The target is an integral membrane protein from Rhodobacterales, and the sequence shown may be a single domain of it.

Target sequence: MRLALTLCLMLTTPAVAQETFSGAEFDARVSGKTLYFERAGRAFGAEQYFPDKRVIWAFEDGQCQRGIWFENANSDICFIYDESPEPICWDFFKQPGGGVSARAKGADPLNDLFAVHEDEAPLACEAPDLGV

Starting binder sequence: MDDQDQDQDHKALLEAIDKAVEIYVSILRYLRRKLKKAKKSGNKKAVKKLKKIMKMVRMILRMILMFMSNQAKKAQ

Backbone model:
Amino acid sequence: MRLALTLCLMLTTPAVAQETFSGAEFDARVSGKTLYFERAGRAFGAEQYFPDKRVIWAFEDGQCQRGIWFENANSDICFIYDESPEPICWDFFKQPGGGVSARAKGADPLNDLFAVHEDEAPLACEAPDLGV
Amino acid sequence: MDDQDQDQDHKALLEAIDKAVEIYVSILRYLRRKLKKAKKSGNKKAVKKLKKIMKMVRMILRMILMFMSNQAKKAQ
Repeated sequence: MRLALTLCLMLTTPAVAQETFSGAEFDARVSGKTLYFERAGRAFGAEQYFPDKRVIWAFEDGQCQRGIWFENANSDICFIYDESPEPICWDFFKQPGGGVSARAKGADPLNDLFAVHEDEAPLACEAPDLGV
Repeated sequence: MDDQDQDQDHKALLEAIDKAVEIYVSILRYLRRKLKKAKKSGNKKAVKKLKKIMKMVRMILRMILMFMSNQAKKAQ
């Protein structure tokens, strides 16, 4: 009497690492759109993306800053705003259902930004240049 | 092998973008310091000139980044 040890092929659960956008993927995903971000479930800001890589960021108080984005050699998505010369670099994550989230390099995941709404409307910015 | 060549070109273009950004940041930090000094001294002529130069530098970087990012995308 043989004990047939049926070795079920254990499906190793694939460790699905959170996939990030490349520069080309990010451009295709956001160009021509305005994305509205939340942090910890509260409105944080909005960013309008242009096909030529220009951006406008609107803070929660409605003030805006203009900038550009680019992909760096580490495949980060980086932004330079006119108000500061320093790049701010992010991991942009692909979320289920075509969703978008972002984590600043070195930041705590609890501070992730989530795009909760998008449209093609330009941001309504008032006094863009206060000159300091 | 063709995939490796395109991958090398893509990485080289991203590295060139990084170098262009480094130069830009250095220039803008310098101009920003000069602008702050001109504002503090009330030199309105210098303030106007420096803002114009900074606008031109930003426009040049945008054109470089747009061109090089498109080339890097094609090399993928």

Every structure and binding outcome described here comes from computation, and none has been measured by experiment.

Trial 1 makes the change M54->L in the binder's second helix, and it underperforms the starting design in silico. Neither methionine nor leucine keeps up a contact with the target, so the contacts do not explain the loss. Leucine is branched and less flexible, which might alter packing within the binder. The starting design remains the incumbent.

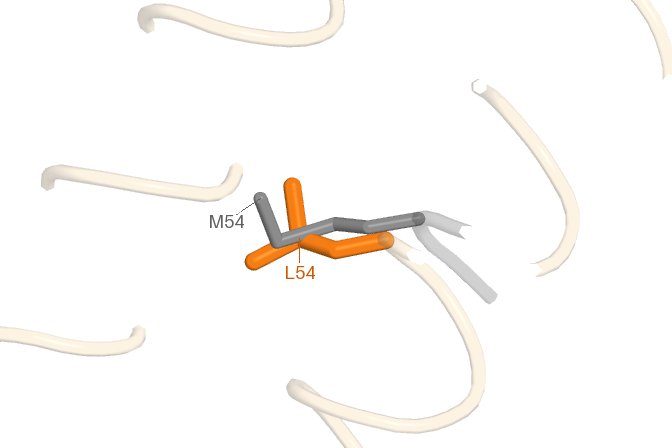
M54->L on the binder, with no target residue near enough to draw; in the close-ups, the old side chain is gray, the new one orange and target residues blue. In every panel, a dashed line is a polar contact in that particular model; some don't hold up in repeat predictions, and the text doesn't count them.

In trial 2, R58->K in the second helix is predicted to destabilize the complex. The arginine lies against D82, in a loop of the target, and forms a salt bridge with it. Lysine still reaches D82, but makes a hydrogen bond to its backbone and no longer pairs with its charge. Both side chains are positive, so the difference probably lies in arginine's longer reach and its flat guanidinium group, which is well shaped to meet a carboxylate. R58 stays.

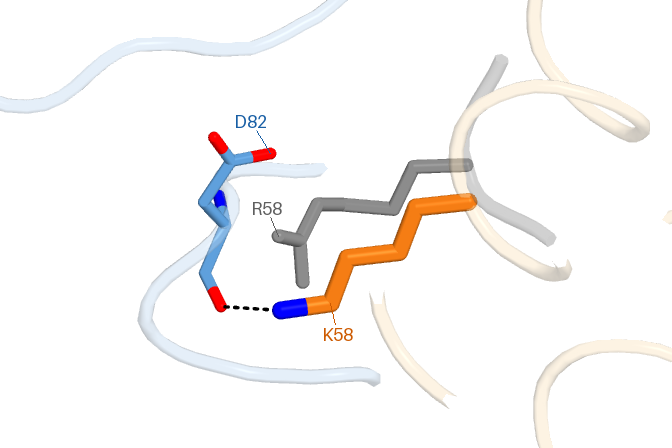
R58->K on the binder, beside target D82.

Trial 3 tries S69->D, farther along the second helix, and comes out far behind in the prediction. The serine rests against target K53, so an acid might seem a natural partner. With aspartate, however, the binder cannot be placed reliably on the target, and there are no new contacts to interpret. One possibility is that a larger, charged group cannot fit here without giving up the water around it. The change is dropped.

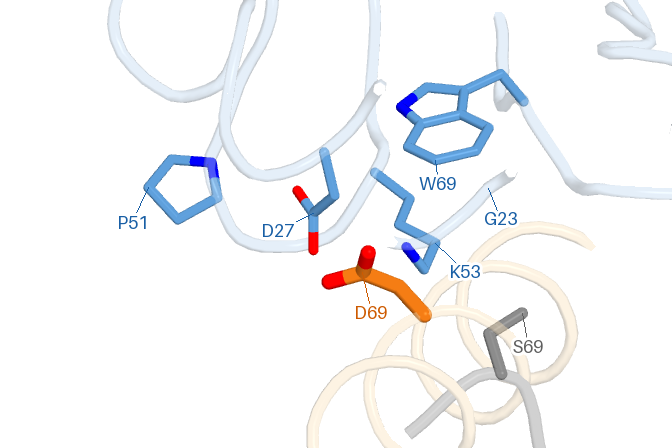
S69->D, with the variant laid onto the earlier design's pose, among target G23, D27, P51, K53 and W69.

The change in trial 4 is M68->L, also in the second helix, and it is predicted to be helpful. Neither side chain has a lasting contact with the target. The difference shows up in the first helix, where binder V21 now touches target I80. Leucine may settle the binder's helices in a way that brings this nonpolar pair together, although that link is only an inference. The design with L68 becomes the incumbent.

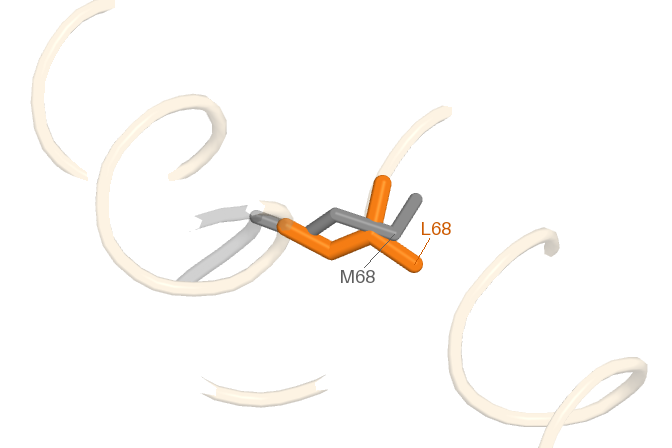
M68->L on the binder, with no target residue within drawing range.

Trial 5 introduces Y24->Q in the first helix and is predicted to destabilize the complex severely. The tyrosine lies across target I80, on a strand, and P85, in the loop that follows. Glutamine holds on to neither, and a new hydrogen bond from binder R58 to the backbone of target D82 does not make up for them. Isoleucine and proline offer hydrocarbon surfaces, which a broad aromatic ring can probably cover much better than a flexible polar amide. Y24 is retained.

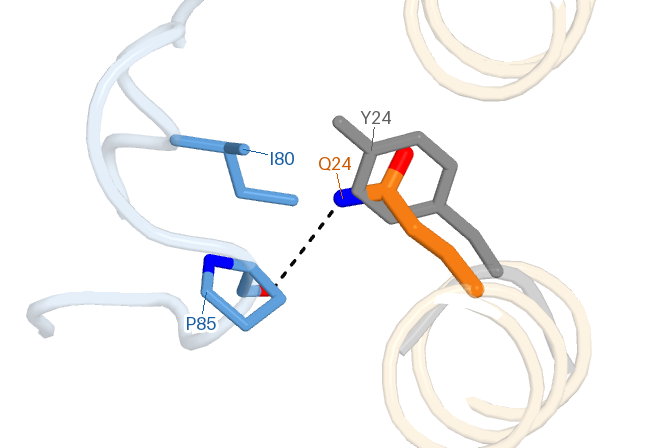
Y24->Q on the binder, next to target I80 and P85.

With L65->I in the second helix, trial 6 outperforms the incumbent in silico. Leucine and isoleucine both sit against I68 and F70 on a strand of the target, so the partners are the same before and after. The side chains are equal in size and similarly hydrophobic, but isoleucine branches closer to the backbone. That shape may fit the strand's surface a little more closely, though the contacts alone do not show why it gains. I65 is carried forward.

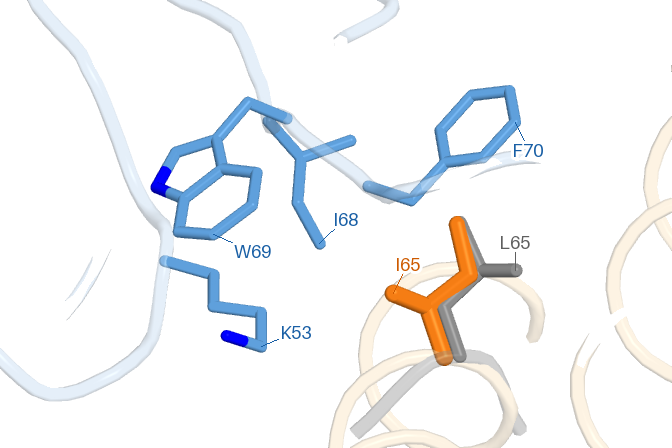
L65->I on the binder, with target K53, I68, W69 and F70.

Trial 7 tests L28->K in the first helix, and the change is predicted to stabilize the complex. Leucine makes a nonpolar contact with target P85. Lysine instead forms hydrogen bonds to the backbone of target Y81, D82 and S84, where the strand runs into a loop. Backbone carbonyls in a loop are often free to accept hydrogen bonds, and an ammonium group on a long tether can serve several at once.

That probably outweighs what is lost elsewhere: the salt bridge from binder R29 to target E86, the contact of binder R32 with target P85, and that of binder I65 with target I68. A position that holds a hydrophobic residue can thus have polar partners within reach. K28 joins the incumbent.

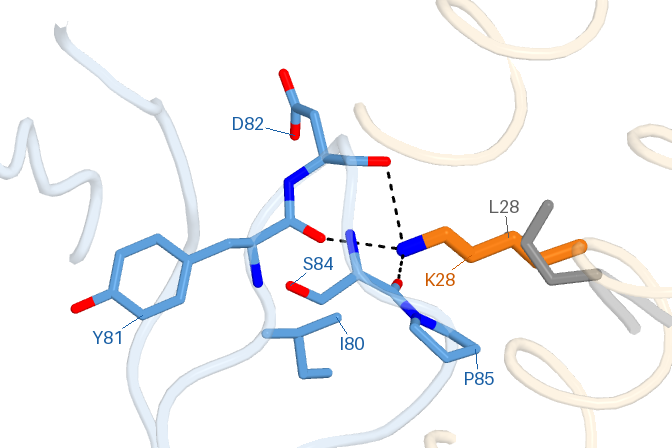
L28->K on the binder, alongside target I80, Y81, D82, S84 and P85.

In trial 8, L14->Y, early in the first helix, is predicted to be very harmful. Leucine nestles against target E71, N72 and A73, at the end of a strand. Tyrosine still touches E71 and A73 and adds a hydrogen bond to E71, but it loses N72. Elsewhere, binder R29 regains its salt bridge with target E86, while binder R62 loses its own with target D52. The rigid ring may follow this surface less well than leucine does, and an extra hydrogen bond is no guarantee of a better fit. The incumbent keeps L14.

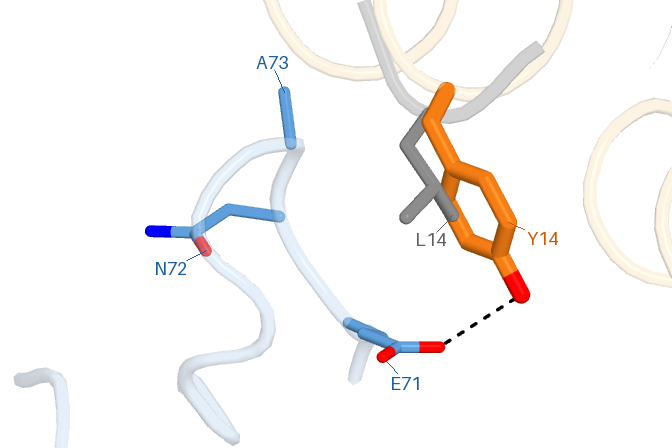
L14->Y on the binder, facing target E71, N72 and A73.

Trial 9 makes the change D18->N, one turn along the same helix, and comes out behind in the prediction. Aspartate touches target N72 and accepts a hydrogen bond from the backbone of A73. Asparagine also bonds to that backbone, but rests against A73 and no longer against N72, while binder V25 picks up target P87. Since the two side chains are nearly the same shape, charge is a likely factor: a carboxylate is generally a stronger acceptor for a backbone NH than a neutral amide. D18 stays.

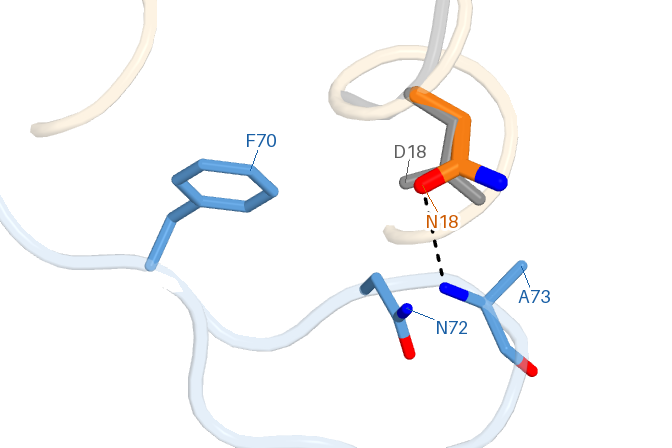
D18->N on the binder, near target F70, N72 and A73.

For trial 10 the change is M66->N in the second helix, and it is predicted to be harmless, with no clear gain either. Methionine lies against target D52. Asparagine keeps that contact and adds a hydrogen bond to the D52 backbone. In the first helix, binder R29 pairs with target E86 and binder R32 bonds to the backbone of target D82. The added polar contacts may only repay the cost of shedding water and of losing methionine's nonpolar surface. The incumbent is unchanged.

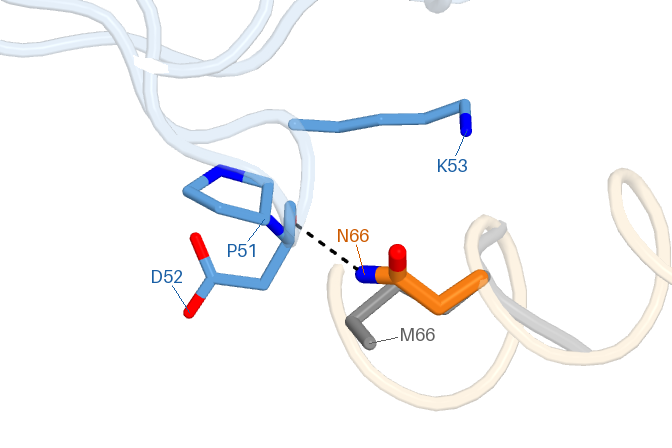
M66->N on the binder, with target P51, D52 and K53.

Trial 11 returns to the first helix with L14->F, which underperforms badly in silico. Like tyrosine, phenylalanine touches target E71 and A73 and misses N72. The rest of the interface shifts too. Binder K28 loses its bond to the backbone of target D82, and binder R62 moves away from both its salt-bridge partner D52 and the like-charged R54. New contacts from binder D18, V25 and R29, with target A73, P87 and E86 respectively, do not compensate. Because this ring has no hydroxyl, the trouble with both aromatics is more likely their shape or bulk than their polarity. The change is discarded.

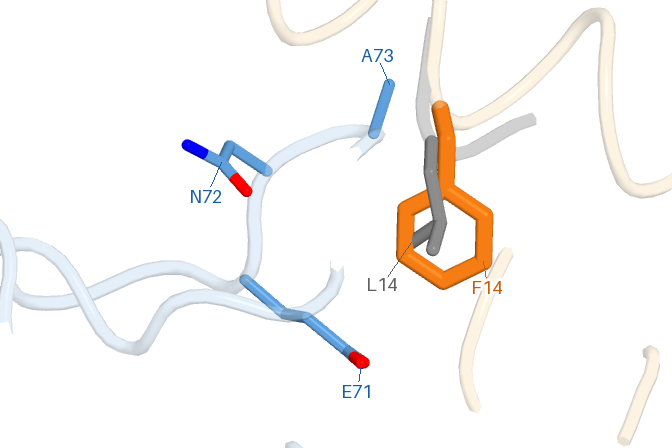
L14->F on the binder, beside target E71, N72 and A73.

Trial 12 tries V21->L, in the middle of the first helix, and the complex is predicted to be much less stable. Valine touches both F70 and I80 on the target's strands, whereas leucine touches only F70. Farther along the helix, binder V25 and R29 gain contacts with target E86, and binder K28 with target P85. The longer side chain may be too large for the space between F70 and I80, nudging the helix into a poorer position. V21 is kept.

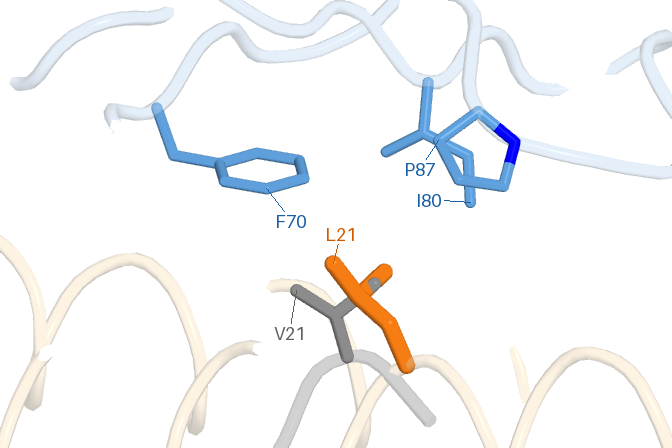
V21->L on the binder, with target F70, I80 and P87.

In trial 13, I65->Y in the second helix falls far behind the incumbent in the prediction. The isoleucine at this stage sits against target K53 and F70. The tyrosine variant has no dependable modelled position on the target, so its contacts are unknown. A plausible reading is that a site which accommodates leucine or isoleucine lacks room for a long, rigid ring. The incumbent keeps I65.

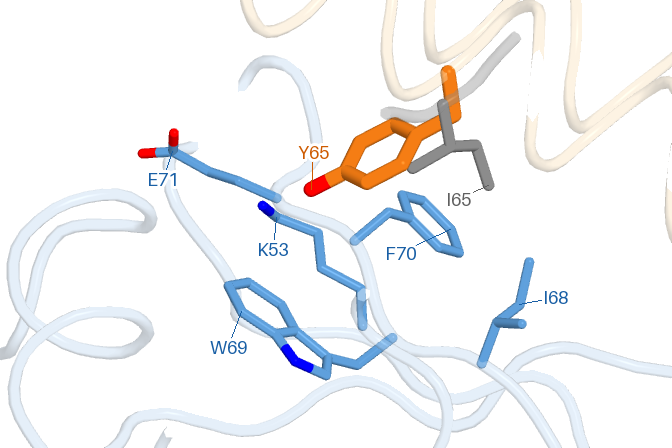
I65->Y on the binder, among target K53, I68, W69, F70 and E71.

Trial 14 puts L14->S into the first helix, and it is predicted to be strongly harmful. Of leucine's partners on the target, E71, N72 and A73, serine reaches only A73. Binder V25 gains a contact with target P87, to little avail. Serine is probably too small to cover this patch, and it also favors a helix less than leucine does. Tyrosine, phenylalanine and serine all lose N72, which suggests that the position needs leucine's particular size and shape. L14 stays.

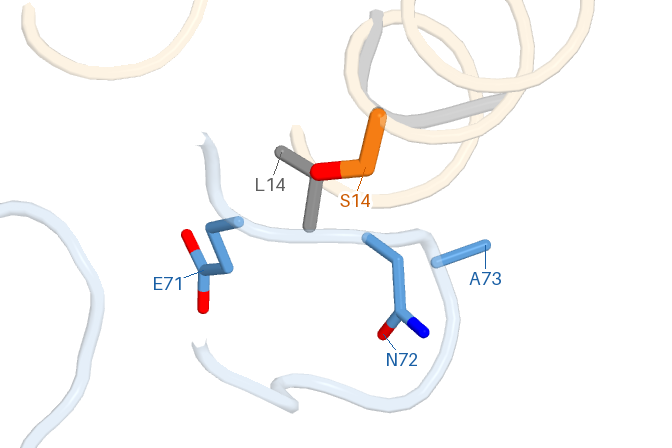
L14->S on the binder, opposite target E71, N72 and A73.

The change in trial 15, M59->E in the second helix, comes out ahead in the prediction. Neither residue is in regular contact with the target, so any effect appears to be indirect. Binder K28 now lies against target D82, binder R32 bonds to the D82 backbone, and binder R29 forms its salt bridge with target E86. Binder R62 loses its salt bridge with target D52.

Glutamate sits about a turn from the binder's own K55 and R62 and might steady this very basic helix by pairing with them. The R29 and R32 contacts also appear with M66->N, which gains nothing, so they are unlikely to be the whole explanation. E59 is carried forward.

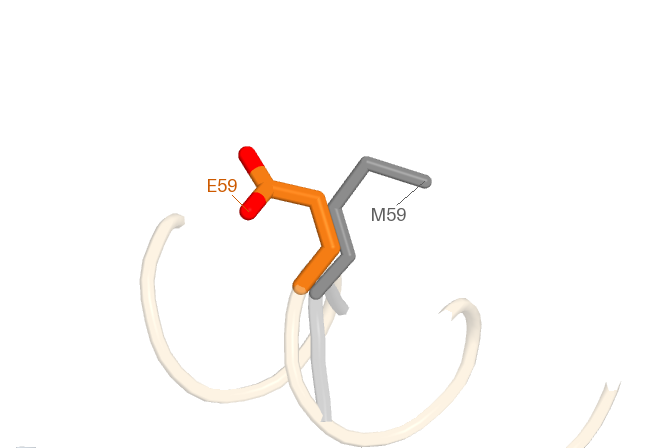
M59->E on the binder, with no target residue close enough to show.

Trial 16 makes the change I65->V in the second helix and performs about as well as the incumbent in silico. Valine touches target K53 and F70, just as isoleucine does. It is one carbon shorter but has the same branch next to the backbone. Taken with the results for leucine and tyrosine, this suggests that a compact, beta-branched shape matters more here than the extra carbon. With nothing gained, I65 remains.

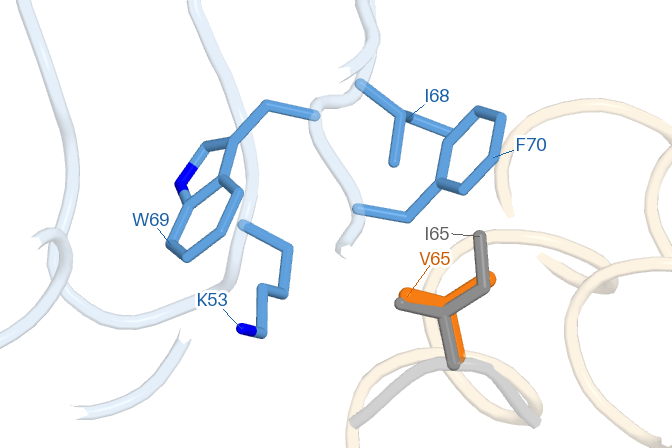
I65->V on the binder, with target K53, I68, W69 and F70.

Trial 17 applies M54->L to the second helix of the current incumbent, and this time it is predicted to be neutral. Methionine has no persistent partner on the target, while leucine touches L130 near the target's C-terminus, as binder K51 now does too. Contacts with a chain end, which may well be mobile, seem to add little. The same change underperforms in the starting design, so its effect apparently depends on the surrounding sequence. M54 is retained.

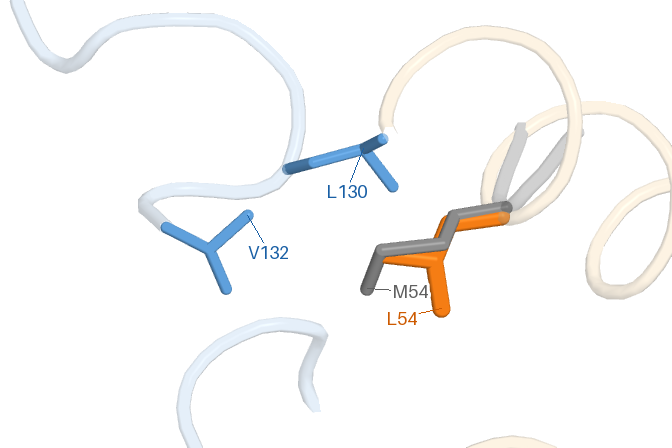
M54->L on the binder, near target L130 and V132.

In trial 18, K55->A in the second helix leaves the predicted stability of the complex essentially unchanged. Neither lysine nor alanine engages the target. Alanine suits a helix, and the loss of this positive charge appears to matter little. The incumbent stands.

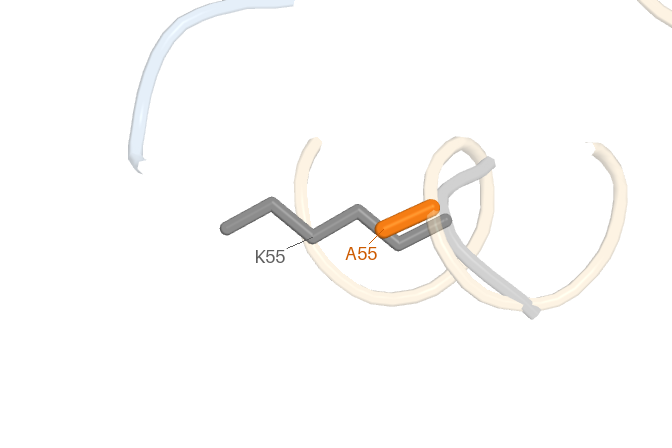
K55->A on the binder, with no target residue near enough to appear.

The best design overall is the one from trial 15, which carries L28->K/M59->E/L65->I/M68->L. It far outperforms the starting design in silico, and its interface is predicted with confidence.

Final binder sequence: MDDQDQDQDHKALLEAIDKAVEIYVSIKRYLRRKLKKAKKSGNKKAVKKLKKIMKMVREILRMIIMFLSNQAKKAQ

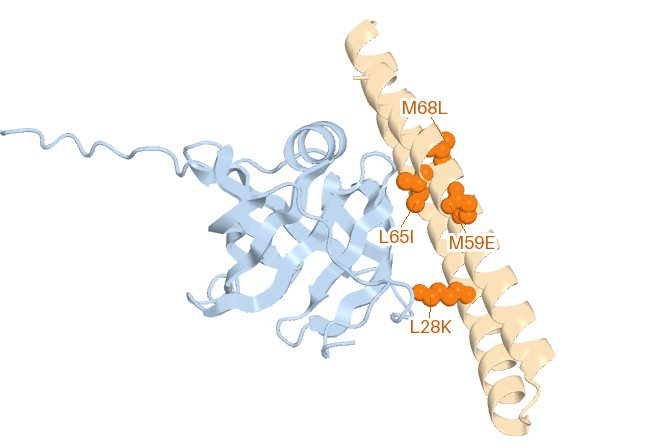
The whole final complex, with the target in pale blue, the binder in pale orange and the side chains that differ from the start as orange spheres.

The predictions favor a binder that covers the target's nonpolar strand residues I68, F70 and I80 with closely fitted side chains. That means a small valine at binder position 21, an aromatic tyrosine at 24, and a beta-branched isoleucine or valine at 65. Binder I17 and L61 also lie on this patch, though neither is varied. At the target's E71 to A73 segment, the preference is for leucine at binder position 14 and an aspartate at 18 that accepts a hydrogen bond from the A73 backbone.

Around the target's acidic loop, the predictions favor basic side chains on the binder: lysine at 28 for the backbone of Y81, D82 and S84, and arginine at 58 for the charge of D82. Binder position 66 accepts methionine or asparagine, and 55 accepts lysine or alanine. Leucine at 68 and glutamate at 59 are favored even though they do not touch the target.

The changes predicted to cost the most are aromatic rings at binder positions 14 and 65, serine at 14, leucine at 21, glutamine at 24 and aspartate at 69. Even the conservative swaps D18->N and R58->K are disfavored, and an added hydrogen bond is not expected to make up for a poor fit.